The binder covers a patch of a LytTR-family two-component transcriptional regulator from Cytophagales. On this surface, helices and loops present a cluster of leucines, bordered by histidines and charged side chains.

Target sequence: MTIKCCIVDDEPLARSGIEGYLVKIPYLTHIGSFSSALDLLHELEELKPDLLFLDIQMPHLTGLDFVKSLKNPPKVIFTTAYDQYALEGFELDVVDYLMKPISFDRFLKATEKAKMLFQGSQDSFFVKTDKRMEKVRYEDILFLESMQNYVILQLKETRLITHTTLKSVVDSLPSSFVQIHKQYVINKNHVNALEGNQVIIKDSKLPVSRTYRDQALNAILDNR

Starting binder, a 63-residue minibinder: MTIEEKIKFYKRFIKALEEGAKEFLYKEGDPSYFIILEDFSEEQKKTLLEGLYEIKENLEKQL

Backbone model:
């Protein structure tokens, strides 16, 4: 799953700077750049962006006025030359504010906030099984197992089998899913215990390989 | 969208502002996709009209 992003800024260098940053962030997909909010407006329905990088100070229609005028705006990260504290008096539900010039470190922190919000608002996805698409909640998945050309999704009382690769499925999963082995990805929210080089989930004991050990243990033992 | 379709879009927007519409439906036939106009001040509406005319005229030059 990726977050579809548009950039709206009347300065060409600002747009290309953000475009360059977006290329480095795999969970974001750049789908359009616009020199004004009015240029974006006629394409909003077709593009249906999830996230806007939106300049506050633009001719004719400011980024603030644009967002206020939309009934159901995309999520917004504002870009601005102004101190963000001067903007605290506005009742806008925005992801973040980026002070120009934008460093990659600050850009990354803002986009990670967006990632967390979108993961929190999506609690399920569709899995193609033998003859149908099945809607599966992330919280119902105990672990994933790779088996040749298939991935097995182990749920509490059943399992689902899909024709895909483990990498393909994992790339779309929230951060609660931790790879512990070449063939296993677990939901850390369902870990009952750690025992030697094994993770215990319900009645299953799953091996932790050396390659994944340090990262997996750090993720599992992080009380998040 | 073609250049001609874009020009029609901006003409619709300009018309809505000049007629004092409370909303502009930026997707025809779908009332879920609108921008609220009534909260703009008269000064903001004038500034917005200037921008819309500028965009429309620039598109017309490309025909």
């Amino acid at each position: 799953m990726t977050i579809k992003c548009c950039i709206v800024d009347d300065e060409p260098l600002a747009r290309s700077g953000i475009e360059g940053y977006l290329v480095k962030i795999p969970y974001l997909t750049h789908i359009g750049s616009f020199s004004s909010a009015l240029d974006l407006l006629h394409e909003l329905e077709e593009l249906k962006p999830d996230l806007l990088f939106l300049d506050i100070q633009m001719p004719h229609l400011t980024g603030l006025d644009f967002v206020k005028s939309l009934k159901n705006p995309p999520k917004v990260i504002f870009t601005t030359a102004y101190d963000q504290y001067a903007l605290e008096g506005f009742e806008l539900d925005v992801v973040d504010y980026l002070m120009k010039p934008i460093s990659f470190d600050r850009f990354l922190k803002a986009t990670e906030k967006a990632k967390m919000l979108f993961q929190g608002s999506q609690d399920s996805f569709f899995v193609k099984t033998d003859k149908r698409m099945e809607k599966v909640r992330y919280e119902d998945i105990l672990f994933l197992e790779s088996m040749q050309n298939y991935v097995i999704l182990q749920l509490k009382e059943t399992r689902l089998i899909t024709h895909t690769t483990l990498k393909s499925v994992v790339d779309s999963l929230p951060s609660s899913f931790v790879q512990i082995h070449k063939q296993y990805v677990i939901n850390k929210n369902h870990v009952n215990a750690l025992e030697g080089n094994q993770v215990i989930i319900k009645d299953s004991k799953l091996p932790v390989s050396r390659t994944y050990r340090d990262q997996a243990l750090n993720a599992i033992l992080d009380n998040r | 969208m073609t250049i001609e379709e874009k020009i029609k879009f901006y003409k619709r927007f300009i018309k809505a502002l000049e007629e004092g519409a409370k909303e502009f439906l930026y997707k025809e036939g779908d009332p879920s996709y609108f921008i609220i106009l009534e909260d703009f001040s008269e000064e903001q509406k004038k500034t917005l009209l200037e921008g819309l005319y500028e965009i429309k005229e620039n598109l017309e030059k490309q025909l």

The target's Leu38, Leu41, Leu44, Leu61 and Leu70 offer nonpolar surface, while its His42, Glu45, His60 and the stretch from Ser69 to Asn72 offer polar groups. All structures and binding effects here come from computation rather than experiment. Each variant makes one mutation in the binder and is compared with the baseline, the best design so far.

## Variant 1: Tyr26

Problem: What does leucine in place of Tyr26, in a binder loop, do?

Solution: Predicted affinity is higher. Leucine rests against target Leu41 and Leu44 as tyrosine did, and may suit these nonpolar neighbours better. Elsewhere, binder Phe34 gains a backbone hydrogen bond with target Lys71, although binder Lys27 loses its salt bridge to target Glu45 and the binder's strand gives up some packing. Leu26 joins the baseline.

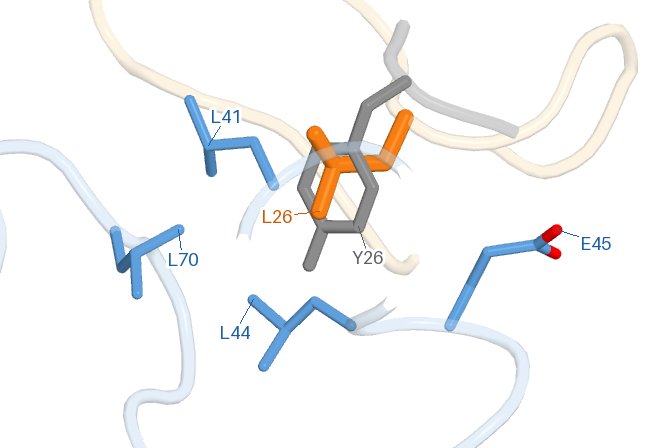
Leucine (orange) in place of Tyr26 (gray), with target Leu41, Leu44, Glu45 and Leu70 in blue. Here and below, any dashes link polar atoms that lie close in one sampled model; some don't hold up in repeat predictions, and the text doesn't count them.

## Variant 2: Tyr10

Problem: How does valine in place of Tyr10, in the binder's first helix, fare?

Solution: Predicted affinity is far lower. Tyrosine lies against target His42 and hydrogen-bonds both to it and to the backbone of target Leu38. Valine has neither the reach nor the hydroxyl for this, which may be why no reliable bound arrangement emerges. Tyr10 stays.

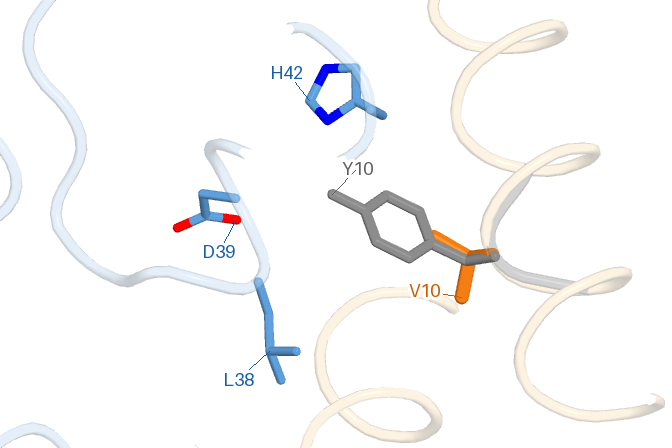
Valine in place of Tyr10, overlaid on the baseline pose beside target Leu38, Asp39 and His42.

## Variant 3: Tyr10

Problem: What about a long, polar side chain, arginine in place of Tyr10?

Solution: This variant also has much lower predicted affinity, and cannot be placed on the target with confidence. Arginine can donate hydrogen bonds, but its flexible, charged chain is probably a poor substitute for a rigid ring against target His42.

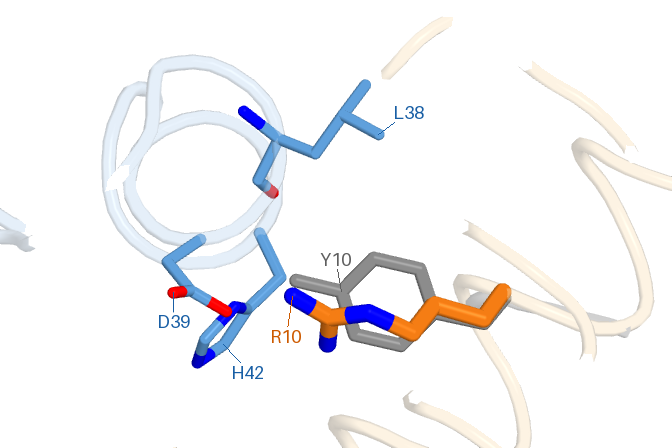
Arginine in place of Tyr10, overlaid on the baseline pose beside target Leu38, Asp39 and His42.

## Variant 4: Gly51

Problem: What follows from lysine in place of Gly51, in the binder's second helix?

Solution: Predicted affinity falls sharply. Glycine only grazes target Leu38 and His60, and with lysine the binding geometry becomes uncertain. The helix may pass too close to the target to admit a long side chain, so slight contact need not mean spare room.

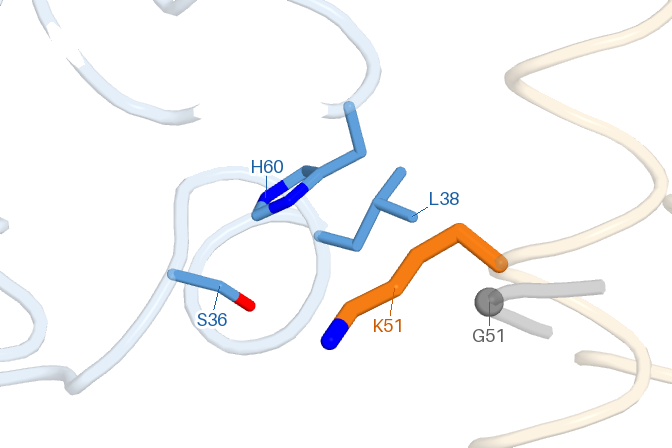
Lysine in place of Gly51, with target Ser36, Leu38 and His60.

## Variant 5: Phe9

Problem: How does the binder respond to valine in place of Phe9, in its first helix?

Solution: Predicted affinity is much lower. The phenyl ring covers target Leu41 and His42, whereas the valine variant yields no dependable model of the complex. Valine is also nonpolar, but presumably too short to span those residues.

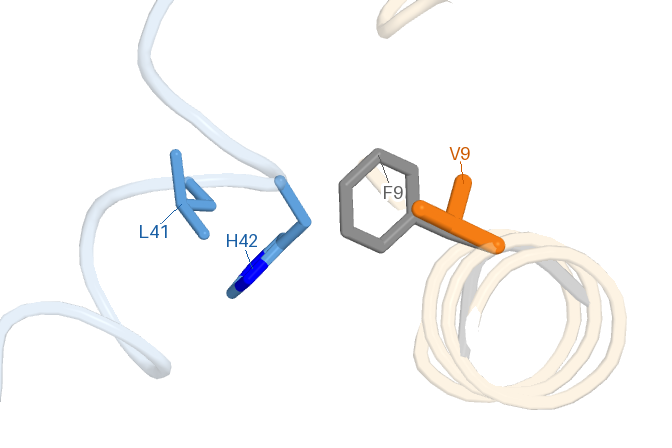
Valine in place of Phe9, overlaid on the baseline pose beside target Leu41 and His42.

## Variant 6: Ile35

Problem: What is the effect of glutamine in place of Ile35, in the binder's second strand?

Solution: The result is far lower predicted affinity. Isoleucine presses against target Leu41 and Ser69; with glutamine, the binder's placement is unresolved. A polar amide is likely costly to bury beside a leucine, and Ile35 is retained.

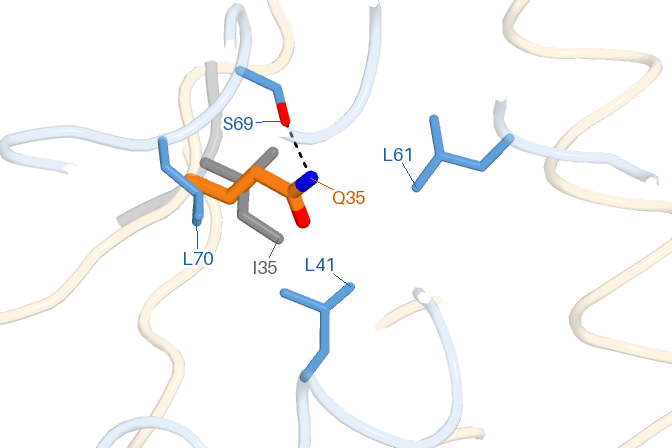
Glutamine in place of Ile35, with target Leu41, Leu61, Ser69 and Leu70.

## Variant 7: Tyr10

Problem: How does leucine in place of Tyr10 compare with the baseline?

Solution: Predicted affinity is again far lower, with no trustworthy bound structure. Leucine offers nonpolar bulk but cannot make tyrosine's hydrogen bonds to target Leu38 and His42. Taken with valine and arginine, this suggests a need for tyrosine's shape and hydroxyl, though their contributions are not separated.

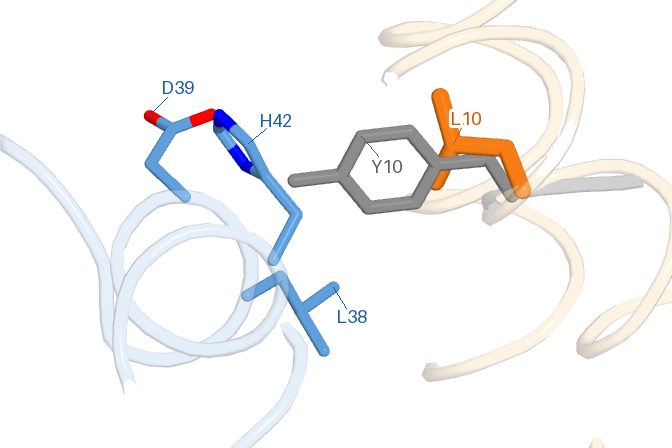
Leucine in place of Tyr10, overlaid on the baseline pose beside target Leu38, Asp39 and His42.

## Variant 8: Tyr33

Problem: What happens with glutamine in place of Tyr33, in the loop before the binder's second strand?

Solution: Predicted affinity rises. In the baseline, tyrosine merely brushes target Lys48. Glutamine settles against target Glu45, Leu70 and Asn72 and hydrogen-bonds to the target backbone at Lys71 and Asn72, so its amide appears well matched to this loop. The backbone of binder Ser32 also bonds to target Asn72, and binder Ile35 regains contact with target Leu70. Gln33 is carried forward.

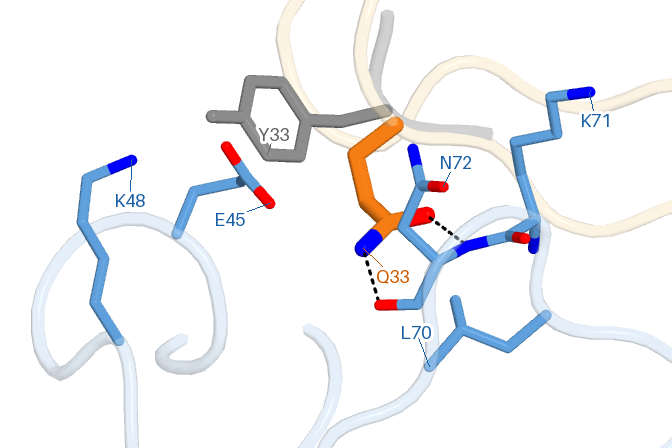
Glutamine in place of Tyr33, with target Glu45, Lys48, Leu70, Lys71 and Asn72.

## Variant 9: Phe9

Problem: What does one added hydroxyl do, with tyrosine in place of Phe9?

Solution: It leaves predicted affinity much lower. The ring still meets target His42 but loses target Leu41. As valine also fares badly here, the site seems to call for a side chain that is both large and wholly nonpolar.

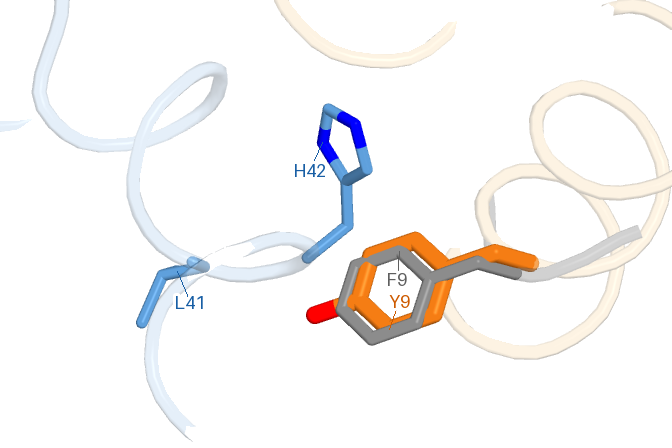
Tyrosine in place of Phe9, with target Leu41 and His42.

## Variant 10: Ile55

Problem: How does tyrosine in place of Ile55, in the second helix, turn out?

Solution: Predicted affinity is lower. Tyrosine keeps isoleucine's contact with target Leu38 and adds packing and a hydrogen bond with target Ser36. These contacts do not explain the decline. Ile55 remains.

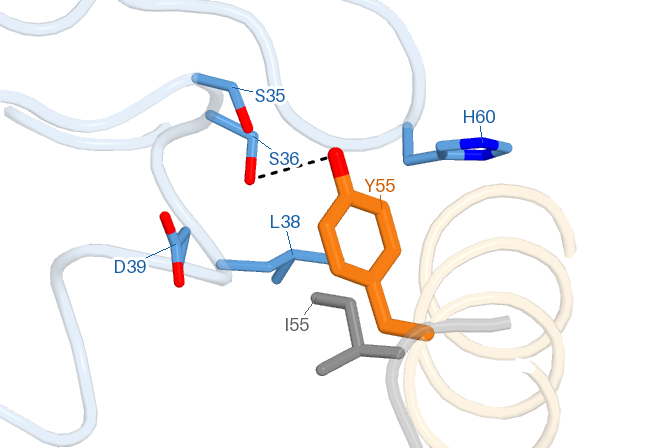
Tyrosine in place of Ile55, with target Ser36, Leu38 and their neighbours.

## Variant 11: Phe34

Problem: What comes of alanine in place of Phe34, in the second strand?

Solution: This mutation gives higher predicted affinity. Alanine preserves both the packing and the backbone-to-backbone hydrogen bond with target Lys71. The backbone of binder Pro31 gains a bond to that lysine, while binder Ile35 loses touch with target Ser69. Removing the ring may let the preceding loop approach more closely. Ala34 enters the baseline.

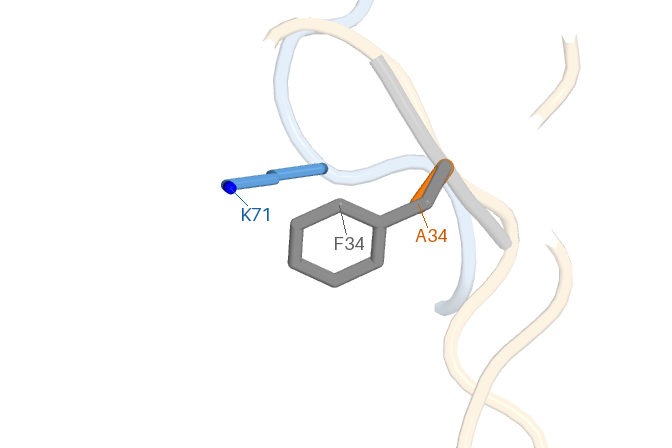
Alanine in place of Phe34, with target Lys71.

## Variant 12: Ile36

Problem: Further along that strand, what does asparagine in place of Ile36 do?

Solution: Predicted affinity is about the same. The backbone hydrogen bond with target Ser69 survives, and packing against that serine passes to binder Ile35, while binder Ala34 loses its packing on target Lys71. Position 36 probably contributes mainly through its backbone. The baseline keeps isoleucine.

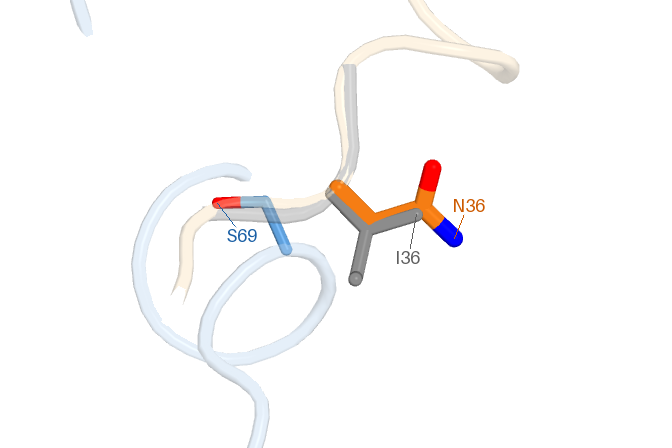
Asparagine in place of Ile36, with target Ser69.

## Variant 13: Asp39

Problem: How does isoleucine in place of Asp39, in a binder loop, fare?

Solution: Predicted affinity hardly moves. Aspartate has no consistent partner on the target, whereas isoleucine reaches target Lys68 and Ser69. However, binder Leu48 parts from target Leu38, perhaps offsetting the gain. The mutation is not kept.

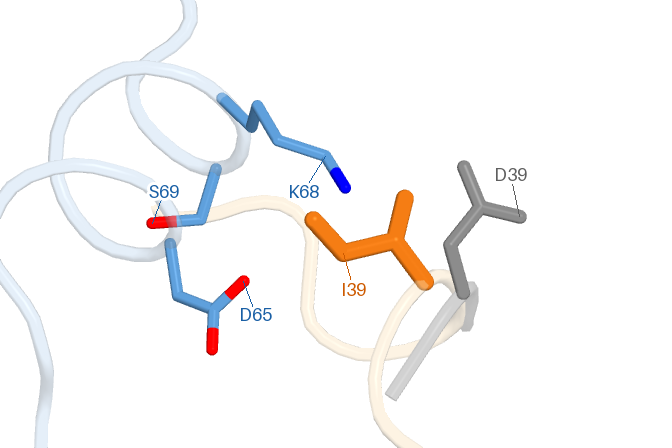
Isoleucine in place of Asp39, with target Asp65, Lys68 and Ser69.

## Variant 14: Gly51

Problem: What about a short, acidic side chain, aspartate in place of Gly51?

Solution: Predicted affinity comes out lower. Aspartate touches target His60 and hydrogen-bonds to it, but binder Tyr10 loses its bond to target His42, and binder Thr47 and Leu48 lose their packing on target His60 and Leu61, respectively. As with lysine, an added side chain may push the helix out of position. Glycine stays.

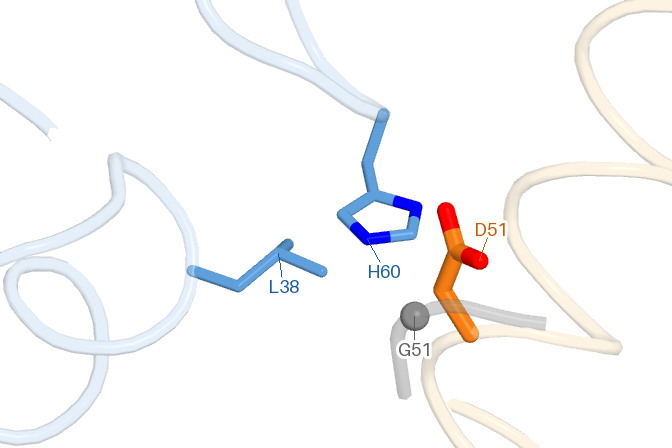
Aspartate in place of Gly51, with target Leu38 and His60.

## Variant 15: Glu50

Problem: What is the effect of aspartate in place of Glu50, in the second helix?

Solution: Predicted affinity is essentially unchanged. Both acids only skim target His60, so shortening the side chain apparently disturbs little. The baseline stands.

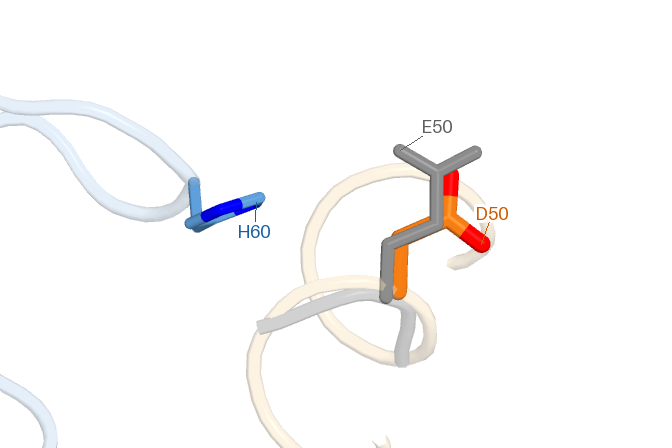
Aspartate in place of Glu50, with target His60.

## Variant 16: Thr47

Problem: One turn earlier in that helix, what happens with leucine in place of Thr47?

Solution: Predicted affinity stays roughly level. Either residue leans on target His60, and leucine's extra bulk finds no new partner. Thr47 is retained.

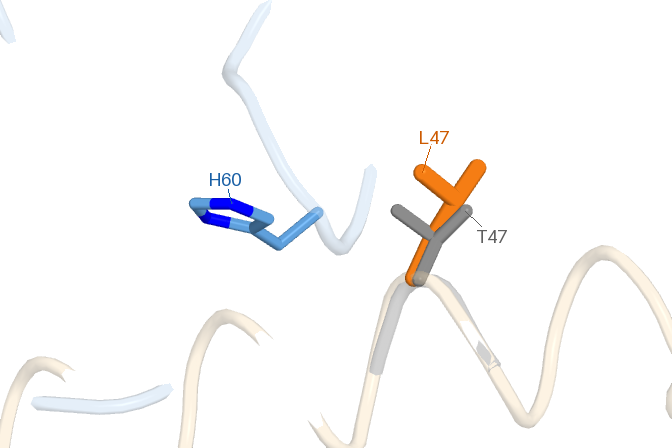
Leucine in place of Thr47, with target His60.

## What this target wants

The best design is variant 11, which carries leucine in place of Tyr26, glutamine in place of Tyr33 and alanine in place of Phe34. Its predicted affinity is far higher than the starting binder's, and its interface is modelled with confidence.

Best sequence: MTIEEKIKFYKRFIKALEEGAKEFLLKEGDPSQAIILEDFSEEQKKTLLEGLYEIKENLEKQL

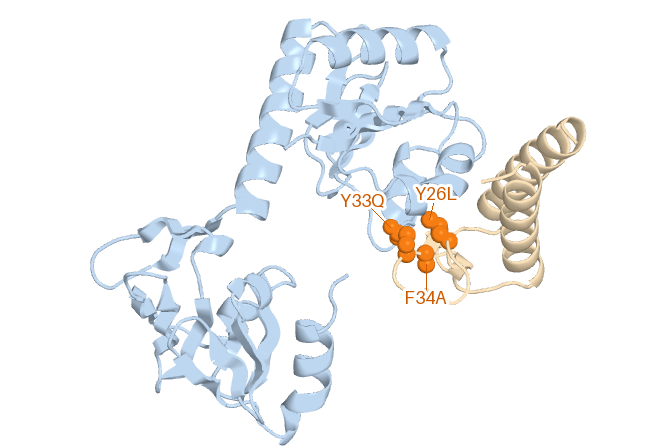
The whole final complex, with the target pale blue, the binder pale orange and the side chains that differ from the start as orange spheres.

The predictions favor a binder whose first helix sets Phe9 against target Leu41 and His42, with Tyr10 hydrogen-bonding to target Leu38 and His42. Aliphatic side chains at binder positions 26, 35 and 55 cover more of the target's leucines. Along target Ser69 to Asn72, the preference is for hydrogen bonds, supplied by the binder's Gln33 and its strand backbone, with a small residue at position 34. Glycine is favored at binder position 51, while positions 36, 39, 47 and 50 each tolerate the one substitution tried.

The same predictions argue against replacing either aromatic residue at binder positions 9 and 10, making position 35 polar, or adding bulk at 51 or 55, even when doing so brings a new hydrogen bond.